Engineer: The target is a GIY-YIG domain-containing protein from the Patescibacteria group: MYYVYIIKLSNNLLYTGRSDNLTRRMLEHNRGKVKATKNYRPIKLIYYEAFCVKLDTIRREKYLKTTQGKRMIKLMLKESIK

The starting antibody Fv, numbered sequentially along each chain: VH: DVQLQESGPSLVKPSQTLSLTCSVTGDSIRYDFWSWIRKFPGNRLEYMGYVWLGGETKYNPSLKSRISITRDTSKNQYYLDLNSVTTEDTATYYCANLQRDYWGQGTLVTVSA VL: DIVLTQSPATLSVTPGNSVSLSCRASQSVEDYLHWYQQKSHESPRLLIKFASELASGIPSRFSGSGSGTDFTLSINSVETEDFGMYFCQQLNSEPFTFGGGTKLEIK

Predicted structure:
Amino acid sequence: MYYVYIIKLSNNLLYTGRSDNLTRRMLEHNRGKVKATKNYRPIKLIYYEAFCVKLDTIRREKYLKTTQGKRMIKLMLKESIK
Amino acid sequence: DVQLQESGPSLVKPSQTLSLTCSVTGDSIRYDFWSWIRKFPGNRLEYMGYVWLGGETKYNPSLKSRISITRDTSKNQYYLDLNSVTTEDTATYYCANLQRDYWGQGTLVTVSA
Amino acid sequence: DIVLTQSPATLSVTPGNSVSLSCRASQSVEDYLHWYQQKSHESPRLLIKFASELASGIPSRFSGSGSGTDFTLSINSVETEDFGMYFCQQLNSEPFTFGGGTKLEIK
């Protein structure tokens, strides 16, 4: 399975990514190996989606990083963000 | 100041279910993966499994259908149930969060007639 | 399951000497390998995270090296409080297995 995920950073902002191994990816974030998130640890996984095909995951991640995608995330995860 | 505390019976009879609670203070179990690990007499450690976001679990195949790990986010507790125990399940049981290096103090459970 | 083989099973050392403990994985775990110390009646104490990163509060006489399948924990100038069990654990893939341990004892 291939995953698109959303994490909450220590500054309360969100980061969207993809991985084929979520538990390992969370360890990478918290150990500071991901440049985009290393200064905002600890991170918390709040949402993920699973896909059978990697290309669908890539397309989904790209959408979620757009302005429209970010607005959808804030509505979808309204309580998780709090 | 995060604390993990195991609780439950110290003696269980063969064929019964071993049930333990991990009580967590100082952090929410809603996030991360939360593990059970045991140490046998003779100093062998075994990773048993975890519970994670949405109640998803991953178990060591060696424990197959005997293990269940559940959680109650309103109590900030997670649980181990190990069915059909034998004397070979005698061990010290730990709850742990391996993402943040949190460990409980451990609780010895003896399985004997 | 990834099997971690620790050697030697027992290591006798005179305090003040340096030692190295080995952990070998049955397949690559990259650098997703932790080292723990465990004394009698205590929970495991994280010494080295991710093969080479010293954990918080751990003395600098401890160090780790390796990646892939071969890993080493080094203790420079062993002190009396260092005697006990040492375990490696891989976090590359579930189940997050442990090695069989090395007992460090006074010679």

Analyst: Every structure and binding change here is computed, and none is measured.

Engineer: Does VH W52Y/VL S93L strengthen binding?

Analyst: No, predicted binding stays about the same, so the starting design remains the current lead. In CDR-H2, VH W52 rests against target L22, T23 and L45, while the smaller tyrosine meets Y48 instead. Gains elsewhere, such as VH F33 reaching target M26, may compensate. Neither residue at VL 93 makes lasting contact.

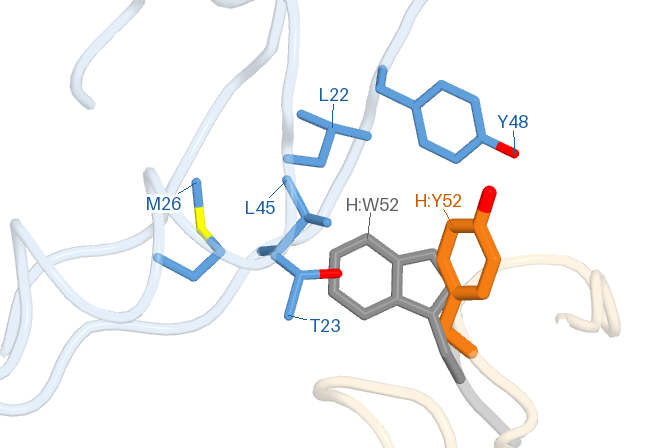
VH W52Y near target L22, T23, L45 and Y48, with the old side chain gray, the new one orange and target residues blue. These views use one predicted model apiece and draw its polar contacts as dashes; some don't hold up in repeat predictions, and the text doesn't count them.

Engineer: If we make VH D32T/VL E94Y, do we lose affinity?

Analyst: Yes, predicted affinity falls sharply. VH D32 only grazes target I43, but VL E94 in CDR-L3 hydrogen-bonds to target T23. Losing that acceptor may matter, though the variant has no reliable binding geometry to inspect.

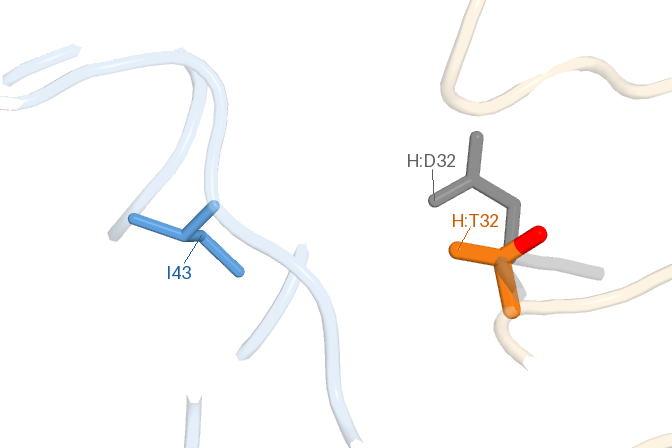
VH D32T beside target I43.

Engineer: Tell me whether VH D32W/Y50S/L98D with VL Y32M binds better or worse than the current lead.

Analyst: Far worse, by prediction. Two contacting rings go: VH Y50 lies on target T23, and VL Y32 covers target R24, L27 and E28, hydrogen-bonding to the last. VH D32 and L98 make only glancing contacts. The new complex is too uncertain to single out a cause.

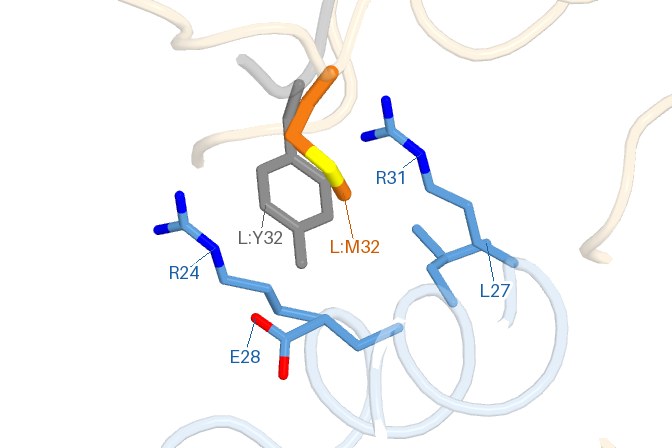
VL Y32M with target R24, L27, E28 and R31.

Engineer: Would you expect VH Y50F/VL F50L to loosen the hold?

Analyst: Yes, the modelled hold loosens greatly, and no dependable arrangement emerges. VH Y50 loses its hydroxyl near target T23, and VL F50 in CDR-L2 loses the ring lying against target R31. Aromatic faces suit arginine's flat, charged end, which leucine may cover poorly.

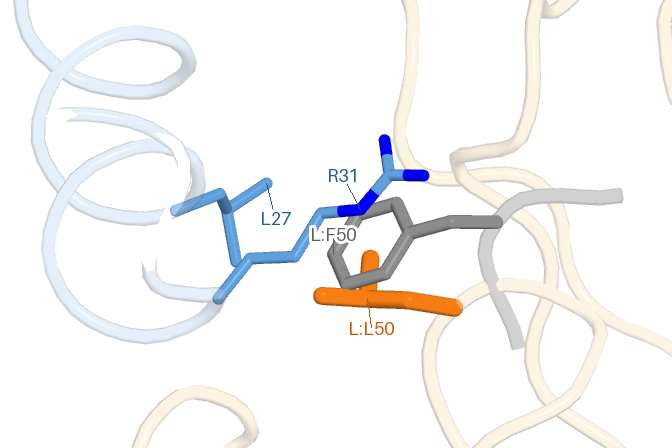
VL F50L with target L27 and R31.

Engineer: Does VL F50M/E94F strengthen binding?

Analyst: No, predicted binding gets much weaker. The pair removes both the ring against target R31 and the hydrogen-bond partner of target T23. Either could matter, but the variant's placement is unresolved.

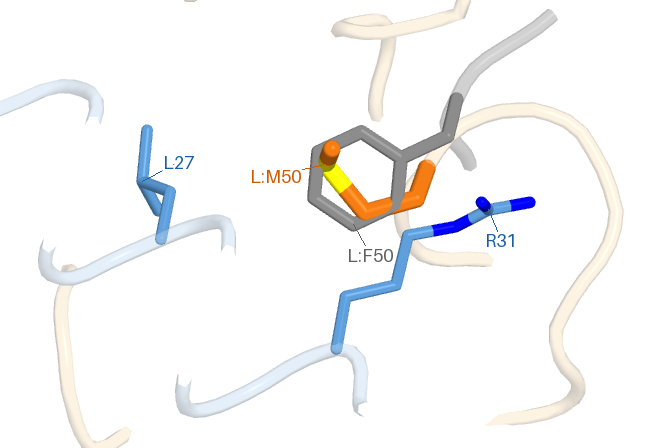
VL F50M with target L27 and R31.

Engineer: Do we lose affinity with VH R100G/VL Y32L?

Analyst: Yes, computed affinity drops steeply, with no trustworthy complex. VH R100 in CDR-H3 hydrogen-bonds to the backbone of target I43, and glycine has no side chain to offer. Leucine at VL 32 cannot keep the hydrogen bond to target E28.

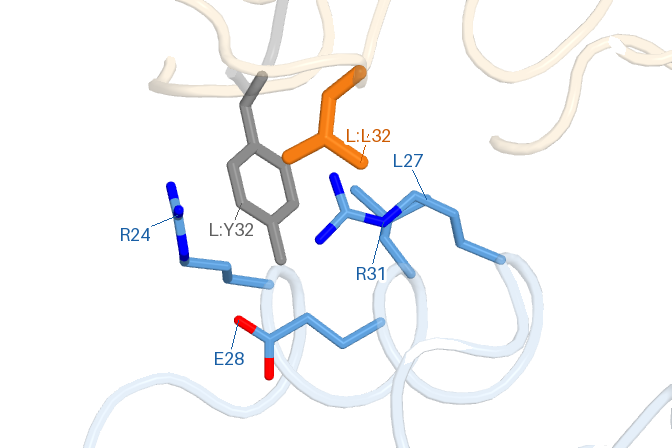
VL Y32L with target R24, L27, E28 and R31.

Engineer: Is VH Q99L/VL Y32R better or worse than the current lead?

Analyst: Far better in the prediction, and it becomes the current lead. VH Q99 touches target L27, whereas leucine covers both M26 and L27, a hydrophobic patch on a helix. VL R32 turns the hydrogen bond with target E28 into a salt bridge. It also sits near the like-charged target R24, which loses its salt bridge to VL E30. The better chemical matches seem to outweigh that, though neither edit is tested alone.

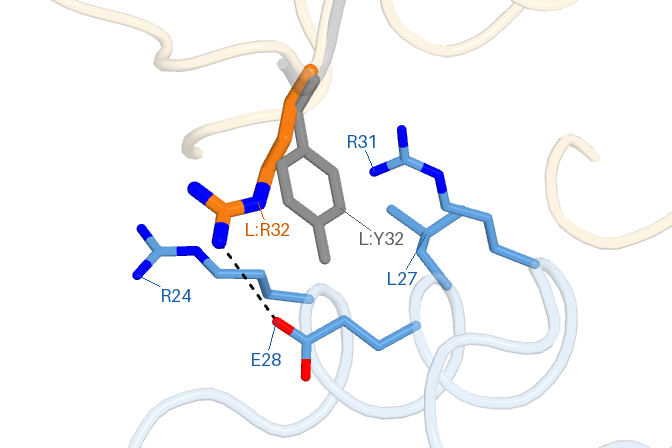
VL Y32R with target R24, L27, E28 and R31.

Engineer: Would VH D32Y/R100I with VL F50D/N92Q loosen the hold?

Analyst: Yes, the predicted hold is much looser. VL D50 forms a salt bridge with target R31, but VL D31 and E53 lose theirs, with VL D31 turning to target K33. Hydrogen bonds from VH R100 to target I43 and VL N92 to target R24 also vanish. These losses probably outweigh VH Y32 settling against target K44.

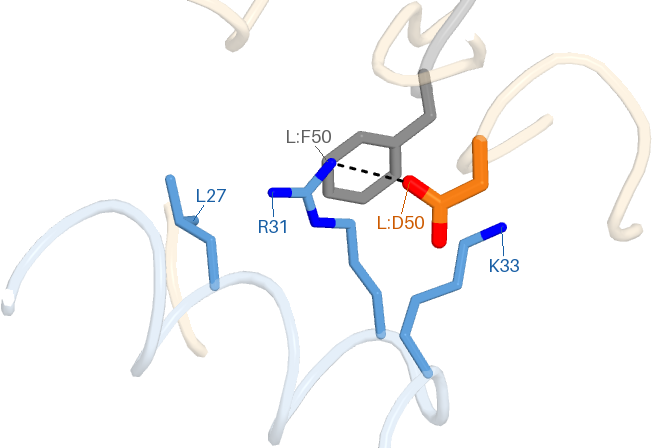
VL F50D with target L27, R31 and K33.

Engineer: Does VH D27S/E56M/L99F with VL D31Y strengthen binding?

Analyst: No, modelled binding is far weaker. VH F99 adds target T23 to its contacts, and VH 56 still just brushes target Y48. However, two salt bridges disappear, VH D27 to target K44 and VL D31 to target R31. Extra packing may be a poor trade for acids on this basic surface.

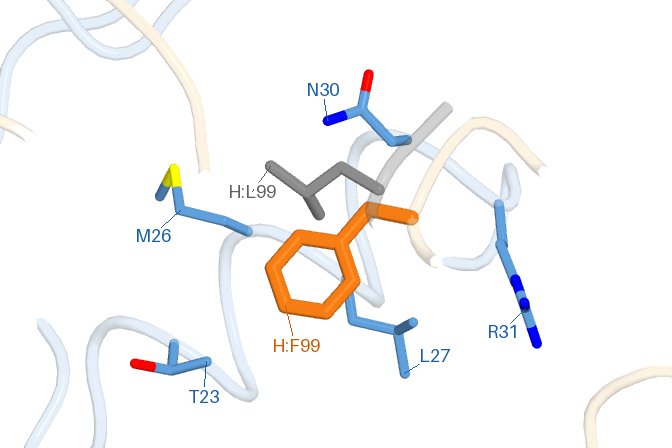
VH L99F with target T23, M26, L27, N30 and R31.

Engineer: If we make VH Y31R/D32T/L99I with VL R32Y, does affinity fall?

Analyst: Yes, predicted affinity falls a long way, and no convincing fit appears. Restoring VL Y32 gives up the salt bridge to target E28. VH Y31 lies on target K44 and I46, where arginine could meet repulsion, and isoleucine may fit target M26 and L27 less well than leucine.

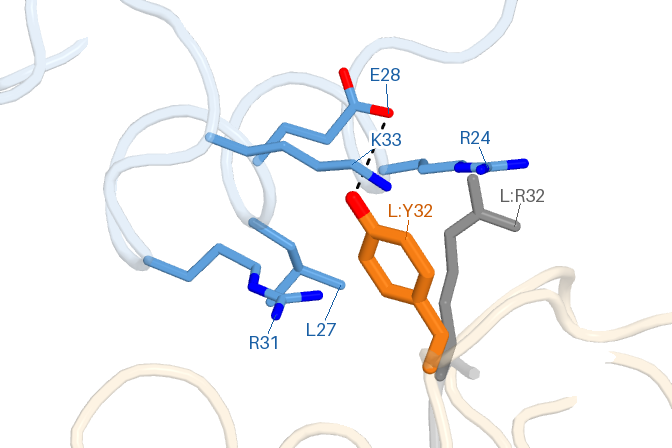
VL R32Y with target R24, L27, E28, R31 and K33.

Engineer: Does VL S52N/F96W leave binding better or worse?

Analyst: Much worse, as computed. VL 52 has no persistent contact before or after, and VL W96 in CDR-L3 presses on target T23, which phenylalanine only skims. The contacts don't explain the drop.

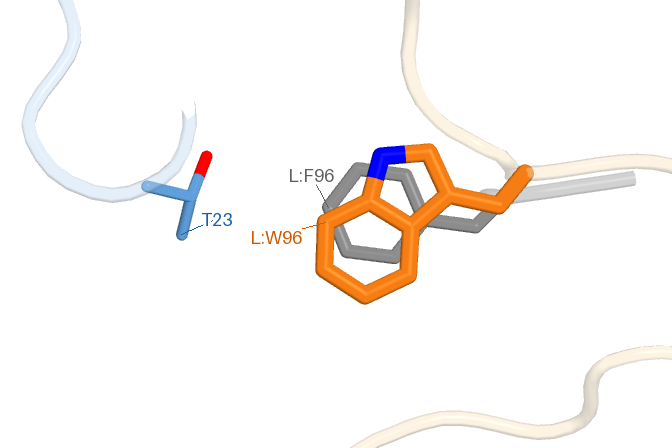
VL F96W beside target T23.

Engineer: Would you expect VH D32N/W52L/R100T with VL F96W to loosen the hold?

Analyst: No, the predicted hold tightens, making this the current lead. VH D32 hardly meets the target, but N32 lies against target K44 and hydrogen-bonds to the L45 backbone through both its side chain and main chain. Unlike aspartate, its amide can donate to a strand's carbonyl. VH L52 trades tryptophan's contacts for target Y48, and VL W96 covers target T23 and L27, so that edit is tolerable in this company. VH T100 gives up the bond to target I43, while VH L99 gains a backbone hydrogen bond with target N30. Two salt bridges also go, and no single edit can take the credit.

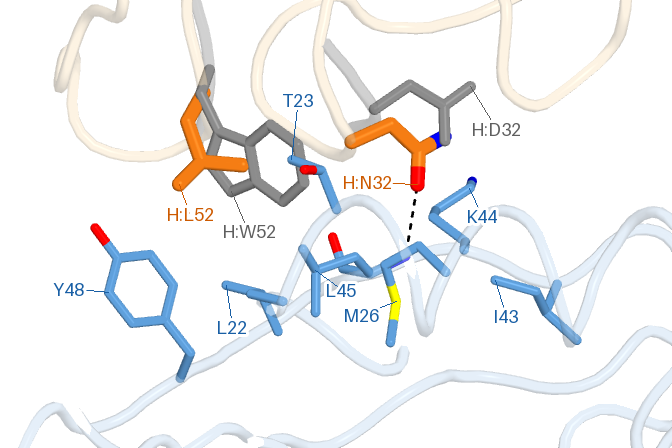
VH W52L and D32N with target L22, T23, K44, L45 and Y48.

Engineer: Does VH Y31L/N32G/L53Y with VL E94L strengthen binding?

Analyst: No, predicted binding weakens greatly, leaving no credible complex. The three VH positions grip the target strand from K44 to Y48, and glycine removes the amide that bonds there. VL E94's bond to target T23 goes too, so several causes are plausible.

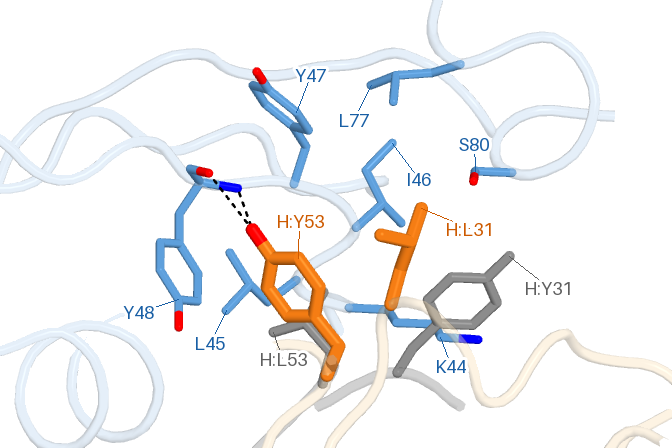
VH L53Y and Y31L with target K44, L45, I46, Y48 and S80.

Engineer: If we make VH Y31F/G54D, do we lose affinity?

Analyst: No, we gain predicted affinity, and this becomes the current lead. VH F31 keeps tyrosine's contacts with target K44, I46 and S80, so the hydroxyl looks dispensable. Where glycine made no steady contact, VH D54 nestles against target Y48 and hydrogen-bonds to it, as VH E56 loses its own bond there. Aspartate may be the better-placed partner, though the edits are not separated.

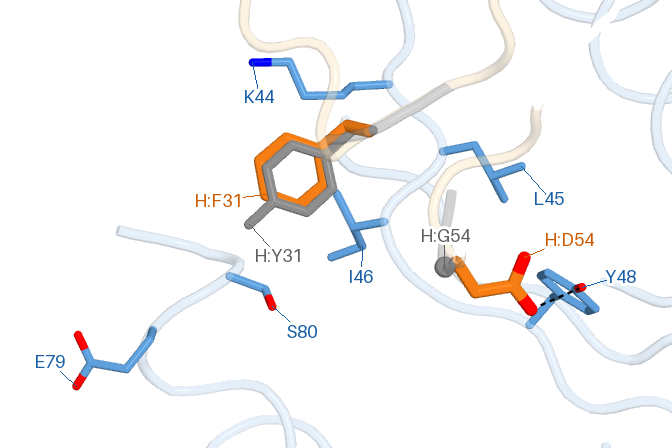
VH Y31F and G54D with target K44, I46, Y48 and S80.

Engineer: Tell me whether VH L53F with VL D31H/F50Y/E53D is better or worse.

Analyst: Far worse, by prediction. VH F53 adds target Y47 to leucine's contacts, and VL Y50 adds a hydrogen bond to the target E28 backbone. The salt bridge to target K33 passes from VL 31 to VL D53, and VH F31 loses target S80. The contacts don't readily explain so large a fall.

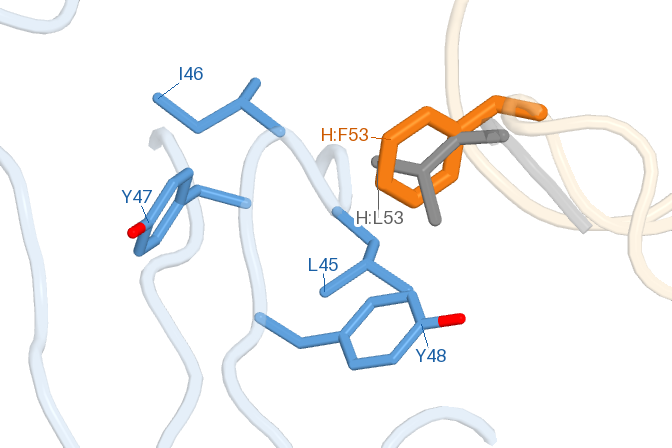
VH L53F with target L45, I46, Y47 and Y48.

Engineer: Which design is best overall?

Analyst: The one carrying VH Y31F/D32N/W52L/G54D/Q99L/R100T and VL Y32R/F96W, predicted to bind far better than the start, with a confidently modelled interface: VH: DVQLQESGPSLVKPSQTLSLTCSVTGDSIRFNFWSWIRKFPGNRLEYMGYVLLDGETKYNPSLKSRISITRDTSKNQYYLDLNSVTTEDTATYYCANLLTDYWGQGTLVTVSA VL: DIVLTQSPATLSVTPGNSVSLSCRASQSVEDRLHWYQQKSHESPRLLIKFASELASGIPSRFSGSGSGTDFTLSINSVETEDFGMYFCQQLNSEPWTFGGGTKLEIK

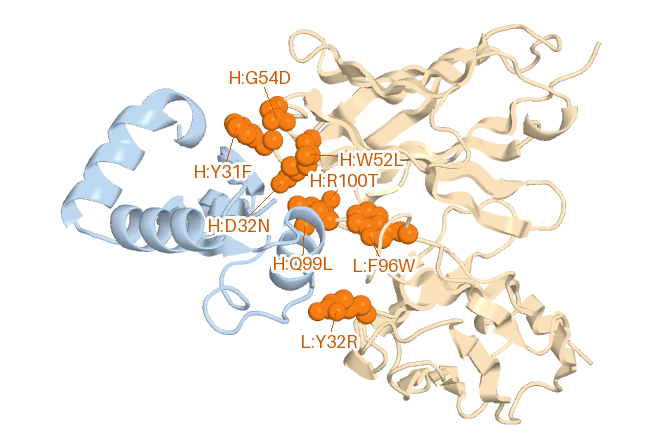
The final complex, with the target pale blue, the binder pale orange and side chains that differ from the start as orange spheres.

Engineer: What does this target want from a binder?

Analyst: The predictions favor gripping a helix and a strand together. On the helix, target T23, M26 and L27 take hydrophobic cover from VH F33, Y50 and L99 and VL L91 and W96. Polar partners surround them: VL R32 for target E28, VL E94 for T23, and VL D31 for nearby K33. Target R31 lies against the VL F50 ring and hydrogen-bonds with VL H34 and Y36.

Along the strand, they favor a ring at VH 31 over target K44 and I46, an amide at VH 32 for the L45 backbone, leucines at VH 52 and 53, and an acceptor at VH 54 for Y48.

They disfavor replacing VL F50, E94 or D31, putting methionine or leucine at VL 32, or placing a ring at VH 53. Those edits always come with others, so each warning is tentative. More contacts alone do not guarantee better predicted binding.